# Side-chain swaps in a minibinder for a Ras-associating domain

The target was a Ras-associating domain-containing protein from Pocilloporidae.

Target sequence, possibly a single domain of the protein: MFITVVYGEQEEVLFNTDCRLKLLLDCIKKLCKCEMQAEVDLCEVTGHPKYLQHQPQESYATNFLKPREKYVLIQMERENGKSFYKPLLRDKSIITDHFLASLEKDMAEREVSRSPGADRLRTKRNSLKPGRTGTSGKTKPRALSMNKNS

Starting minibinder: SMEPRRRESAEMEAVLDYIERYLRERYGEEAYQEFKRFVPKRPYATPKQIMAIFRRFLREYRARRQ

This is the structural model for those sequences.
Amino acid sequence: MFITVVYGEQEEVLFNTDCRLKLLLDCIKKLCKCEMQAEVDLCEVTGHPKYLQHQPQESYATNFLKPREKYVLIQMERENGKSFYKPLLRDKSIITDHFLASLEKDMAEREVSRSPGADRLRTKRNSLKPGRTGTSGKTKPRALSMNKNS
Amino acid sequence: SMEPRRRESAEMEAVLDYIERYLRERYGEEAYQEFKRFVPKRPYATPKQIMAIFRRFLREYRARRQ
């Protein structure tokens, strides 16, 4: 029903999401003082964009946004031929290094998902080793799977 | 201190919490769902506007239930 959009130094505005997505995005730009031609989106405080510009604009915004959630206002920027979202919130308690890293990672993964051939190759390889469920891979100490993971 | 827009946001959250609790405790979950559908399908309203909508909803809701 209502969400909170955060931006600027400590600005918060509530919006009713029980409306068309286009109407919501236009109103967000007006009340948060974005330029009319700016392309904006909302980002979870965990650093995951909602990608509202890629959804049907006549759909109800409640299909994509959760009531009572707080979202960071992000704006499309273009630099050196690249496009990326930049948060318009300057509150460092929310815009942490983890947030920025998550935002960058999320955007990079979406670009790879739009290139089906590359993803298919990786997905095919992963499904070949069911016995390696330990997962790892990641970091640290997981030691010890005998399988090296790349 | 908070800027006026941030204080309005805190006021709106308090208003929405009050309305939700009042309706659920006094009339049940379905009354609260009915209120949510009663709110105009527009992206912005002030806390005062939401309270006015809630008072109008209550008058109409009570009139139907006797």

The structures here were computed rather than measured, so read every effect on binding as a prediction.

## The binder's loop and first helix

The first candidate swapped the binder's Tyr44 to His, in a loop, and its terminal Gln66 to Asn. The starting design had no reliable placement on the target, so neither residue had contacts to read. In a word, the predicted effect was worse. The variant could not be placed either, leaving the drop unexplained. The starting design remained the template, meaning the best design so far and the base for the next swap.

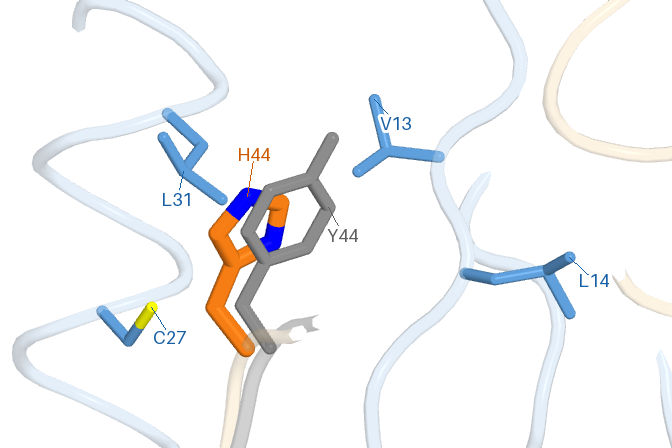
Binder Tyr44 to His, with the old side chain in gray, the new one in orange, and target Val13, Leu14, Cys27 and Leu31 in blue. Each close-up shows one of several predicted models, with close polar atoms joined by dashes; the text counts only contacts that most of the models share.

Next came Ser9 to Ala in the binder's first helix, again with no dependable contacts beforehand. In this binder, the swap greatly boosted predicted binding. The complex now had a well-defined arrangement, with Ala9 resting against target Glu12. Alanine favors a helix more than serine does, so it may have steadied this segment while staying small enough to fit. This candidate became the template.

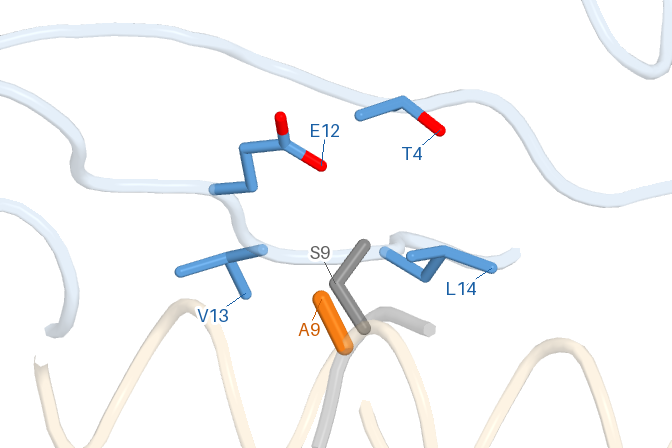
Binder Ser9 to Ala, with target Thr4, Glu12, Val13 and Leu14.

One turn along the helix, the binder's Glu13 was changed to Arg. The glutamate had leaned on target Leu14 while sitting near the negative charge of target Glu12. Once arginine was in place, the binder was predicted to hold the target more tightly. Arg13 kept the Leu14 contact, formed a salt bridge with Glu12 and hydrogen-bonded to target Thr4. Turning repulsion into attraction probably explained the gain, and the swap was carried forward.

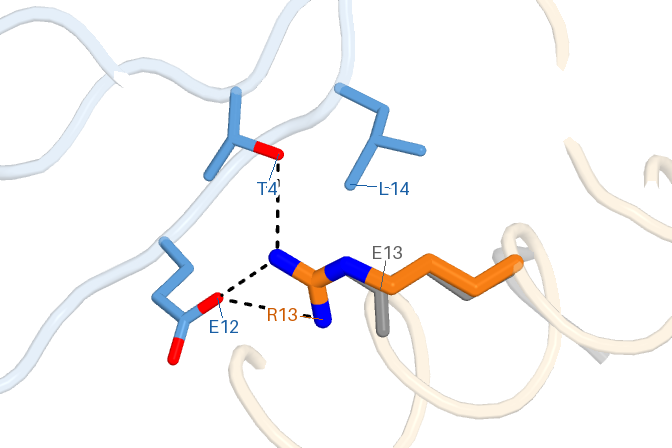
Binder Glu13 to Arg, with target Thr4, Glu12 and Leu14.

## The second helix and the loop after it

The following candidate paired Ala10 to Arg with Tyr44 to Phe. Ala10, in the first helix, had no lasting partner on the target, while Tyr44 lay against target Val13 and Leu31. The model suggested that the pair left affinity about where it was, and the template stood. Arg10 found no partner either, and Phe44 met the same hydrophobic residues, hinting that the tyrosine hydroxyl mattered little.

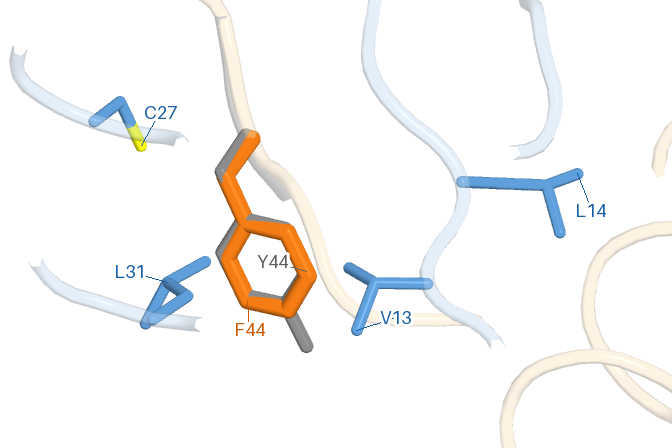
Binder Tyr44 to Phe, with target Val13, Leu14, Cys27 and Leu31.

The binder's Lys41, a loop residue that formed a salt bridge with target Asp18 and touched target Tyr60, was then swapped to Tyr. If I had to sum up the prediction, it would be much worse. The binder no longer had a trustworthy position, so no new contacts could be read. Losing the charge pair may have unsettled this particular template, but that did not establish a general need for lysine. The swap was dropped.

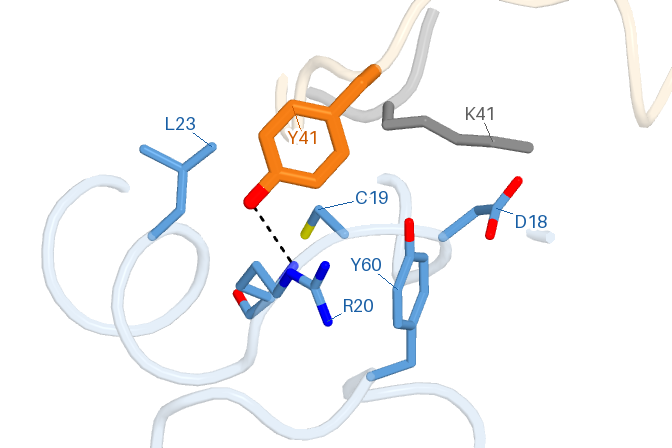
Binder Lys41 to Tyr, with target Asp18, Cys19, Arg20, Leu23 and Tyr60.

Glu30 to Ala altered a residue in the binder's second helix that made no consistent contact with the target. Here, the swap did not appreciably alter predicted binding. Alanine made no contact either, as would be expected for a position outside the interface, and the template kept Glu30.

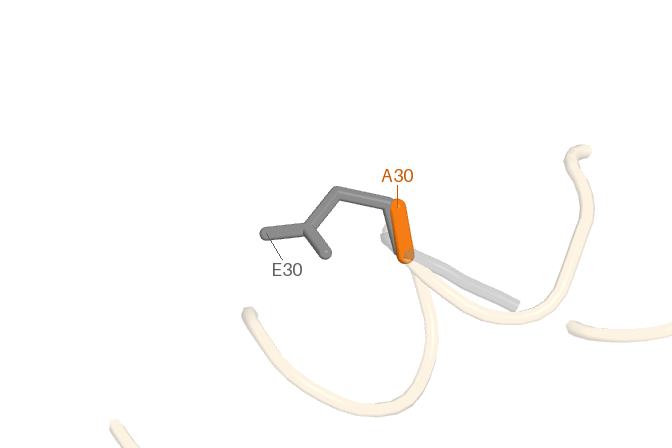
Binder Glu30 to Ala, with no target residue near enough to be drawn.

Back in the loop, Pro43 was swapped to Tyr. The proline had nestled among target Cys19, Leu23, Leu24 and Cys27, with its backbone hydrogen-bonded to that of target Asn16. With tyrosine installed, the binder was expected to bind far more loosely, and it could not be placed with confidence. A large aromatic ring may have overfilled this hydrophobic patch, and the loop may also have missed proline's rigidity. Pro43 stayed.

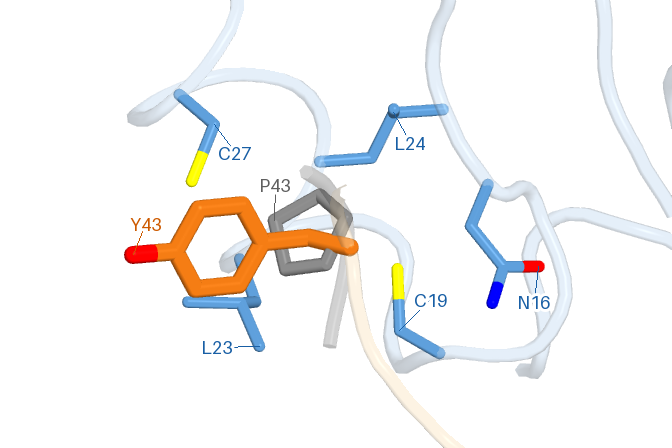
Binder Pro43 to Tyr, with target Asn16, Cys19, Leu23, Leu24 and Cys27.

Val39 to Lys changed a loop residue that only grazed target Asn16. The model put affinity far lower than before, so valine was retained. Lys39 brushed target Phe2 and Asn16, and binder Arg5 picked up a contact with target Glu11, but the backbone of binder Pro40 lost its hydrogen bond to Asn16. The branched valine may have helped shape the loop for that bond, which would make it important despite its faint contact.

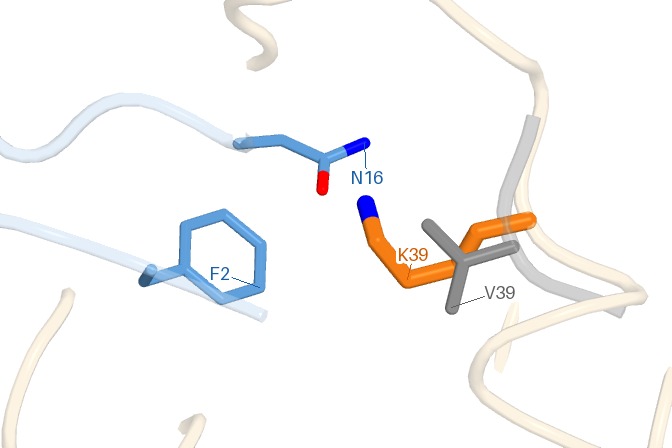
Binder Val39 to Lys, with target Phe2 and Asn16.

## Around the N-terminus and first helix

Another candidate combined Glu3 to Ser, near the binder's N-terminus, with Ala45 to Ile in the loop. Neither original residue had a persistent target contact. The one-word summary of this prediction was better. Ser3 hydrogen-bonded to target Glu11, Ile45 lightly touched target Phe2 and Asn16, and binder Met12 gained a contact with Phe2. Removing a negative charge near an acidic stretch could have helped, as could extra hydrophobic bulk near Phe2, but neither swap was tested alone. Both entered the template.

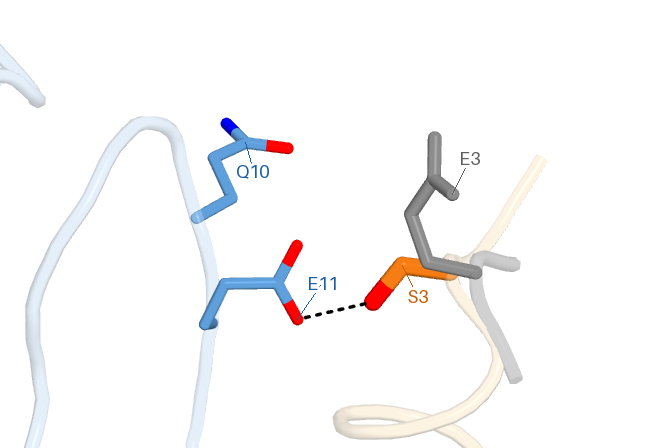
Binder Glu3 to Ser, with target Gln10 and Glu11.

The binder's Ala9, which sat against target Glu12, was next changed to Arg. In this setting, the swap sharply reduced predicted binding and was not kept. Arg9 reached target Thr4, Glu12 and Leu14, making a salt bridge with Glu12. However, binder Ser3 and Arg13 lost their respective hydrogen bonds to target Glu11 and Thr4, and binder Arg6 no longer rested on target Gln10. The long side chain seemed to have gained its contacts by crowding out those of its neighbors.

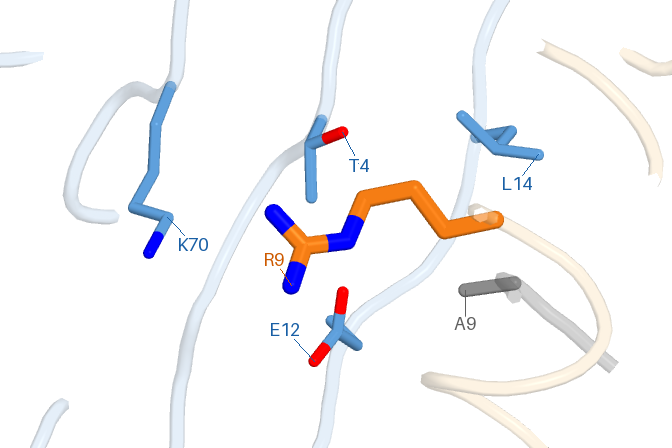
Binder Ala9 to Arg, with target Thr4, Glu12, Leu14 and Lys70.

Farther along the same helix, Asp17 to Pro replaced a residue that formed a salt bridge with target Arg68. Once proline was in, the binder was predicted to bind much as before, and the template was unchanged. Pro17 had no regular contact with the target, suggesting that the salt bridge contributed little. Proline often disrupts helices, and the contacts did not explain why it was tolerated here.

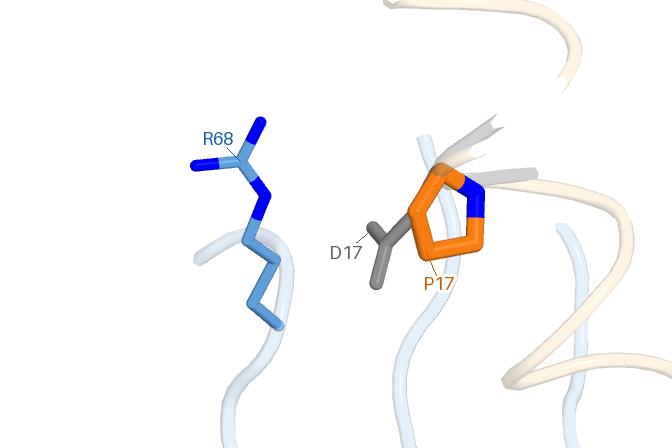
Binder Asp17 to Pro, with target Arg68.

## Facing target Asn16, Asp18 and the nearby strands

Lys41 to Asn and Arg42 to His came together in the binder's loop. Lys41 had paired with target Asp18 and touched target Tyr60, while the backbone of Arg42 hydrogen-bonded to target Asn16. The model suggested that affinity stayed roughly level, and neither swap was kept. Asn41 hydrogen-bonded to both the side chain and backbone of Asp18, perhaps standing in for the salt bridge. His42 preserved the Asn16 bond, consistent with an interaction made through the main chain.

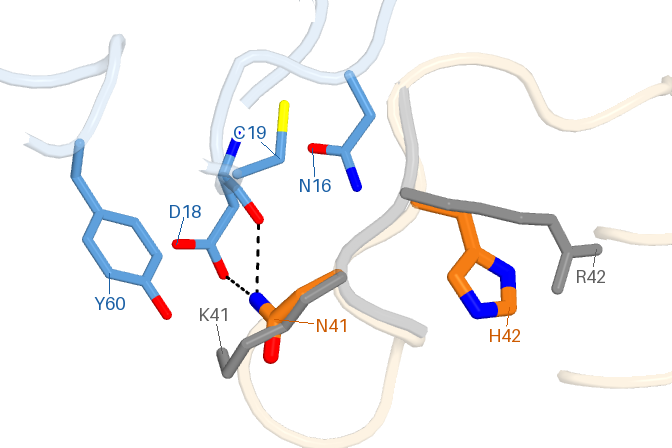
Binder Lys41 to Asn and Arg42 to His, with target Asn16, Asp18, Cys19 and Tyr60.

The next pair was Leu16 to Phe and Arg42 to Pro. Binder Leu16 had pressed against target Phe2 from the first helix, and Arg42 supplied its backbone bond to target Asn16. Put briefly, the predicted result was far worse, with no reliable bound arrangement. Proline restricts the backbone and lacks an amide hydrogen, so it may have disturbed the loop, but phenylalanine could also have crowded Phe2. The two effects could not be separated, and both swaps were discarded.

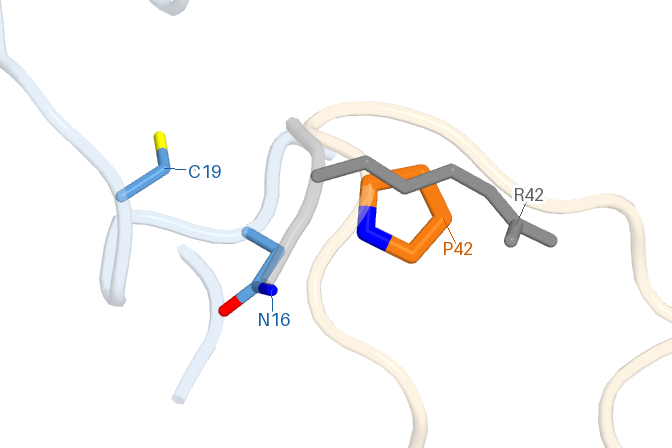
Binder Arg42 to Pro, with target Asn16 and Cys19.

Ala9 to Arg then returned alongside Arg13 to Ala. In the template, Ala9 touched target Glu12, and Arg13 engaged target Thr4, Glu12 and Leu14. In this binder, the combination greatly weakened predicted binding, so the template held. Arg9 took over those target partners, while Ala13 had none. Binder Ile45 and Ile50 settled against target Asn16 and Phe2, respectively, but binder Ser3 lost its bond to target Glu11, and binder Arg6 and Lys41 lost their packing with target Gln10 and Tyr60. Shrinking position 13 did not rescue Arg9, pointing to a problem with bulk at position 9 beyond any competition between the arginines.

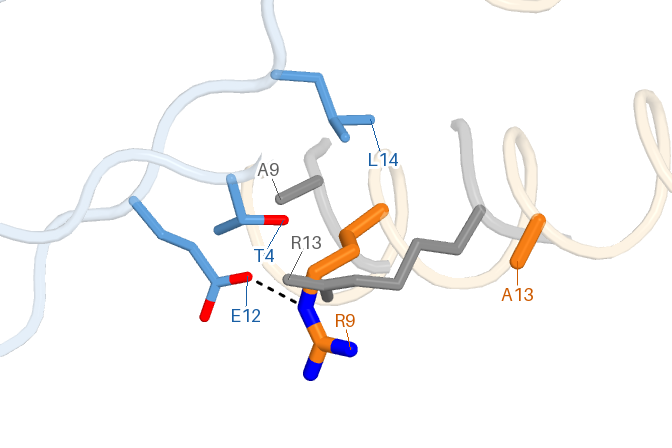
Binder Ala9 to Arg and Arg13 to Ala, with target Thr4, Glu12 and Leu14.

## Around target Val13 and Tyr60

Arg5 to Asn was tried together with Lys41 to Tyr. Arg5, in the binder's first helix, had lain across target Glu11 and Val13, and Lys41 had engaged target Asp18 and Tyr60. With both swaps made, the binder was expected to hold on about as tightly as before, and neither was carried forward. Asn5 touched Glu11 and hydrogen-bonded to target Tyr7 and the backbone of target Glu12, while Tyr41 rested against Asp18 and Tyr60. Tyr41 had fared very badly on its own earlier. Either Asn5 or the template's newer Ser3 and Ile45 might have cushioned it this time.

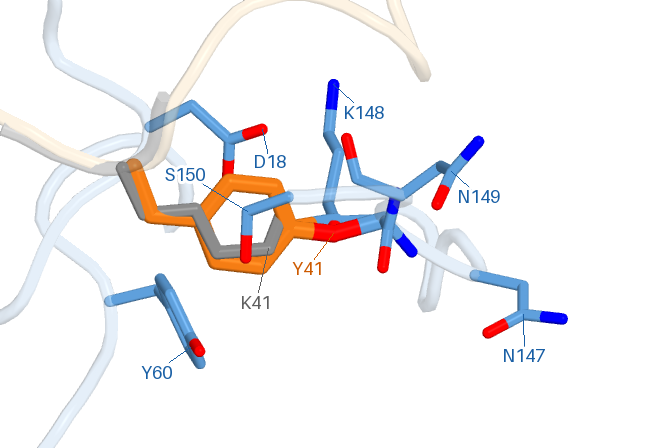
Binder Lys41 to Tyr, with target Asp18, Tyr60 and Asn147 through Ser150.

Tyr44 to His was now tested alone, replacing the binder ring that leaned on target Val13 and Leu31. The model indicated that affinity remained about where it had been, and tyrosine stayed. His44 kept only the Leu31 contact, so touching Val13 from here appeared dispensable. The first candidate's decline could therefore have come from Gln66 to Asn or from its different template.

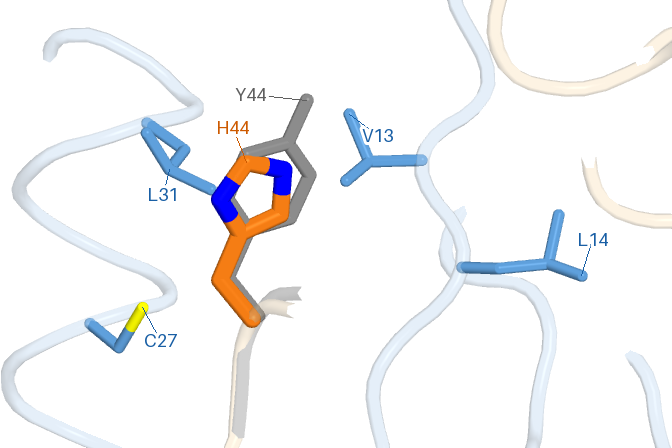
Binder Tyr44 to His, with target Val13, Leu14, Cys27 and Leu31.

Lys41 to Arg revisited the binder's salt bridge to target Asp18 and its contact with target Tyr60. If I had to give the prediction a single word, it would be neutral. Arg41 retained both interactions and added a hydrogen bond to Tyr60. That bond may have merely replaced one with water, bringing little net benefit. The template kept lysine.

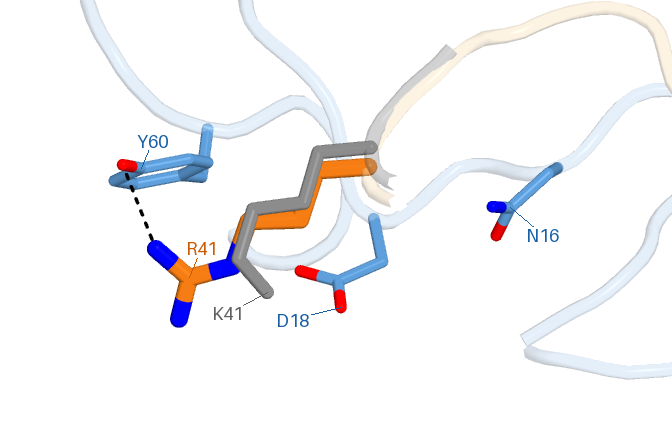
Binder Lys41 to Arg, with target Asn16, Asp18 and Tyr60.

Arg5 to His exchanged the binder side chain lying along target Glu11 and Val13. In this binder, the swap left predicted binding essentially unaltered, and it was not taken up. His5 gave up that packing and hydrogen-bonded to target Tyr7, apparently an even trade.

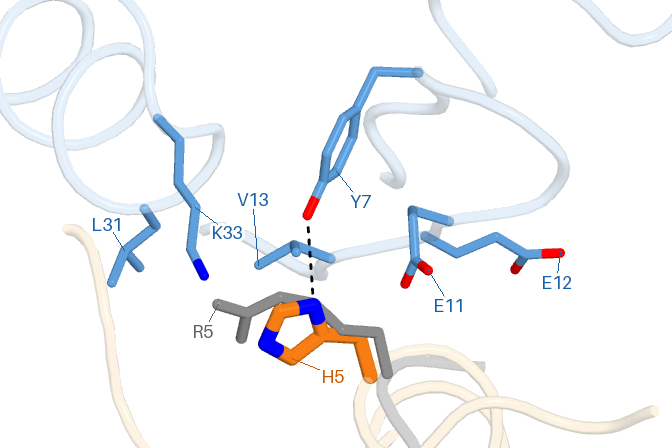
Binder Arg5 to His, with target Tyr7, Glu11, Glu12, Val13, Leu31 and Lys33.

## The whole interface

The best design carried Glu3 to Ser, Ser9 to Ala, Glu13 to Arg and Ala45 to Ile. It had a confidently modeled interface and was predicted to bind far better than the start.

Its sequence: SMSPRRREAAEMRAVLDYIERYLRERYGEEAYQEFKRFVPKRPYITPKQIMAIFRRFLREYRARRQ

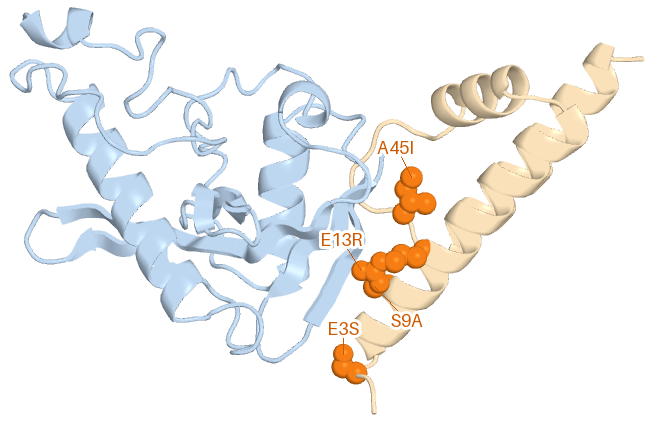
The final complex, with the target in pale blue, the binder in pale orange and the side chains that differ from the start as orange spheres.

The predictions favored a binder that met this target with both a helix and a loop. On the helix, facing target Glu12 and Leu14, they favored a small alanine at position 9 and a positive arginine at position 13. Arginine at 9 was costly despite its salt bridge, and a negative charge at 13 was unfavorable. Binder Arg6 also paired with target Glu12, while the hydrophobic Met12 and Leu16 covered target Phe2. Binder Ser3 and Ile45 helped as a pair.

In the binder's loop, the predictions favored a compact proline at 43 against the target's hydrophobic patch, valine at 39, and a backbone able to hydrogen-bond to target Asn16 from positions 40, 42 and 43. They argued against tyrosine at 43, lysine at 39, and phenylalanine at 16 combined with proline at 42. Position 41 was most dependable with a side chain that could form a salt bridge or hydrogen bond with target Asp18, while tyrosine there depended on context. Binder positions 5, 10, 17, 30 and 44 tolerated the swaps tried once the interface was established, but none offered a predicted gain.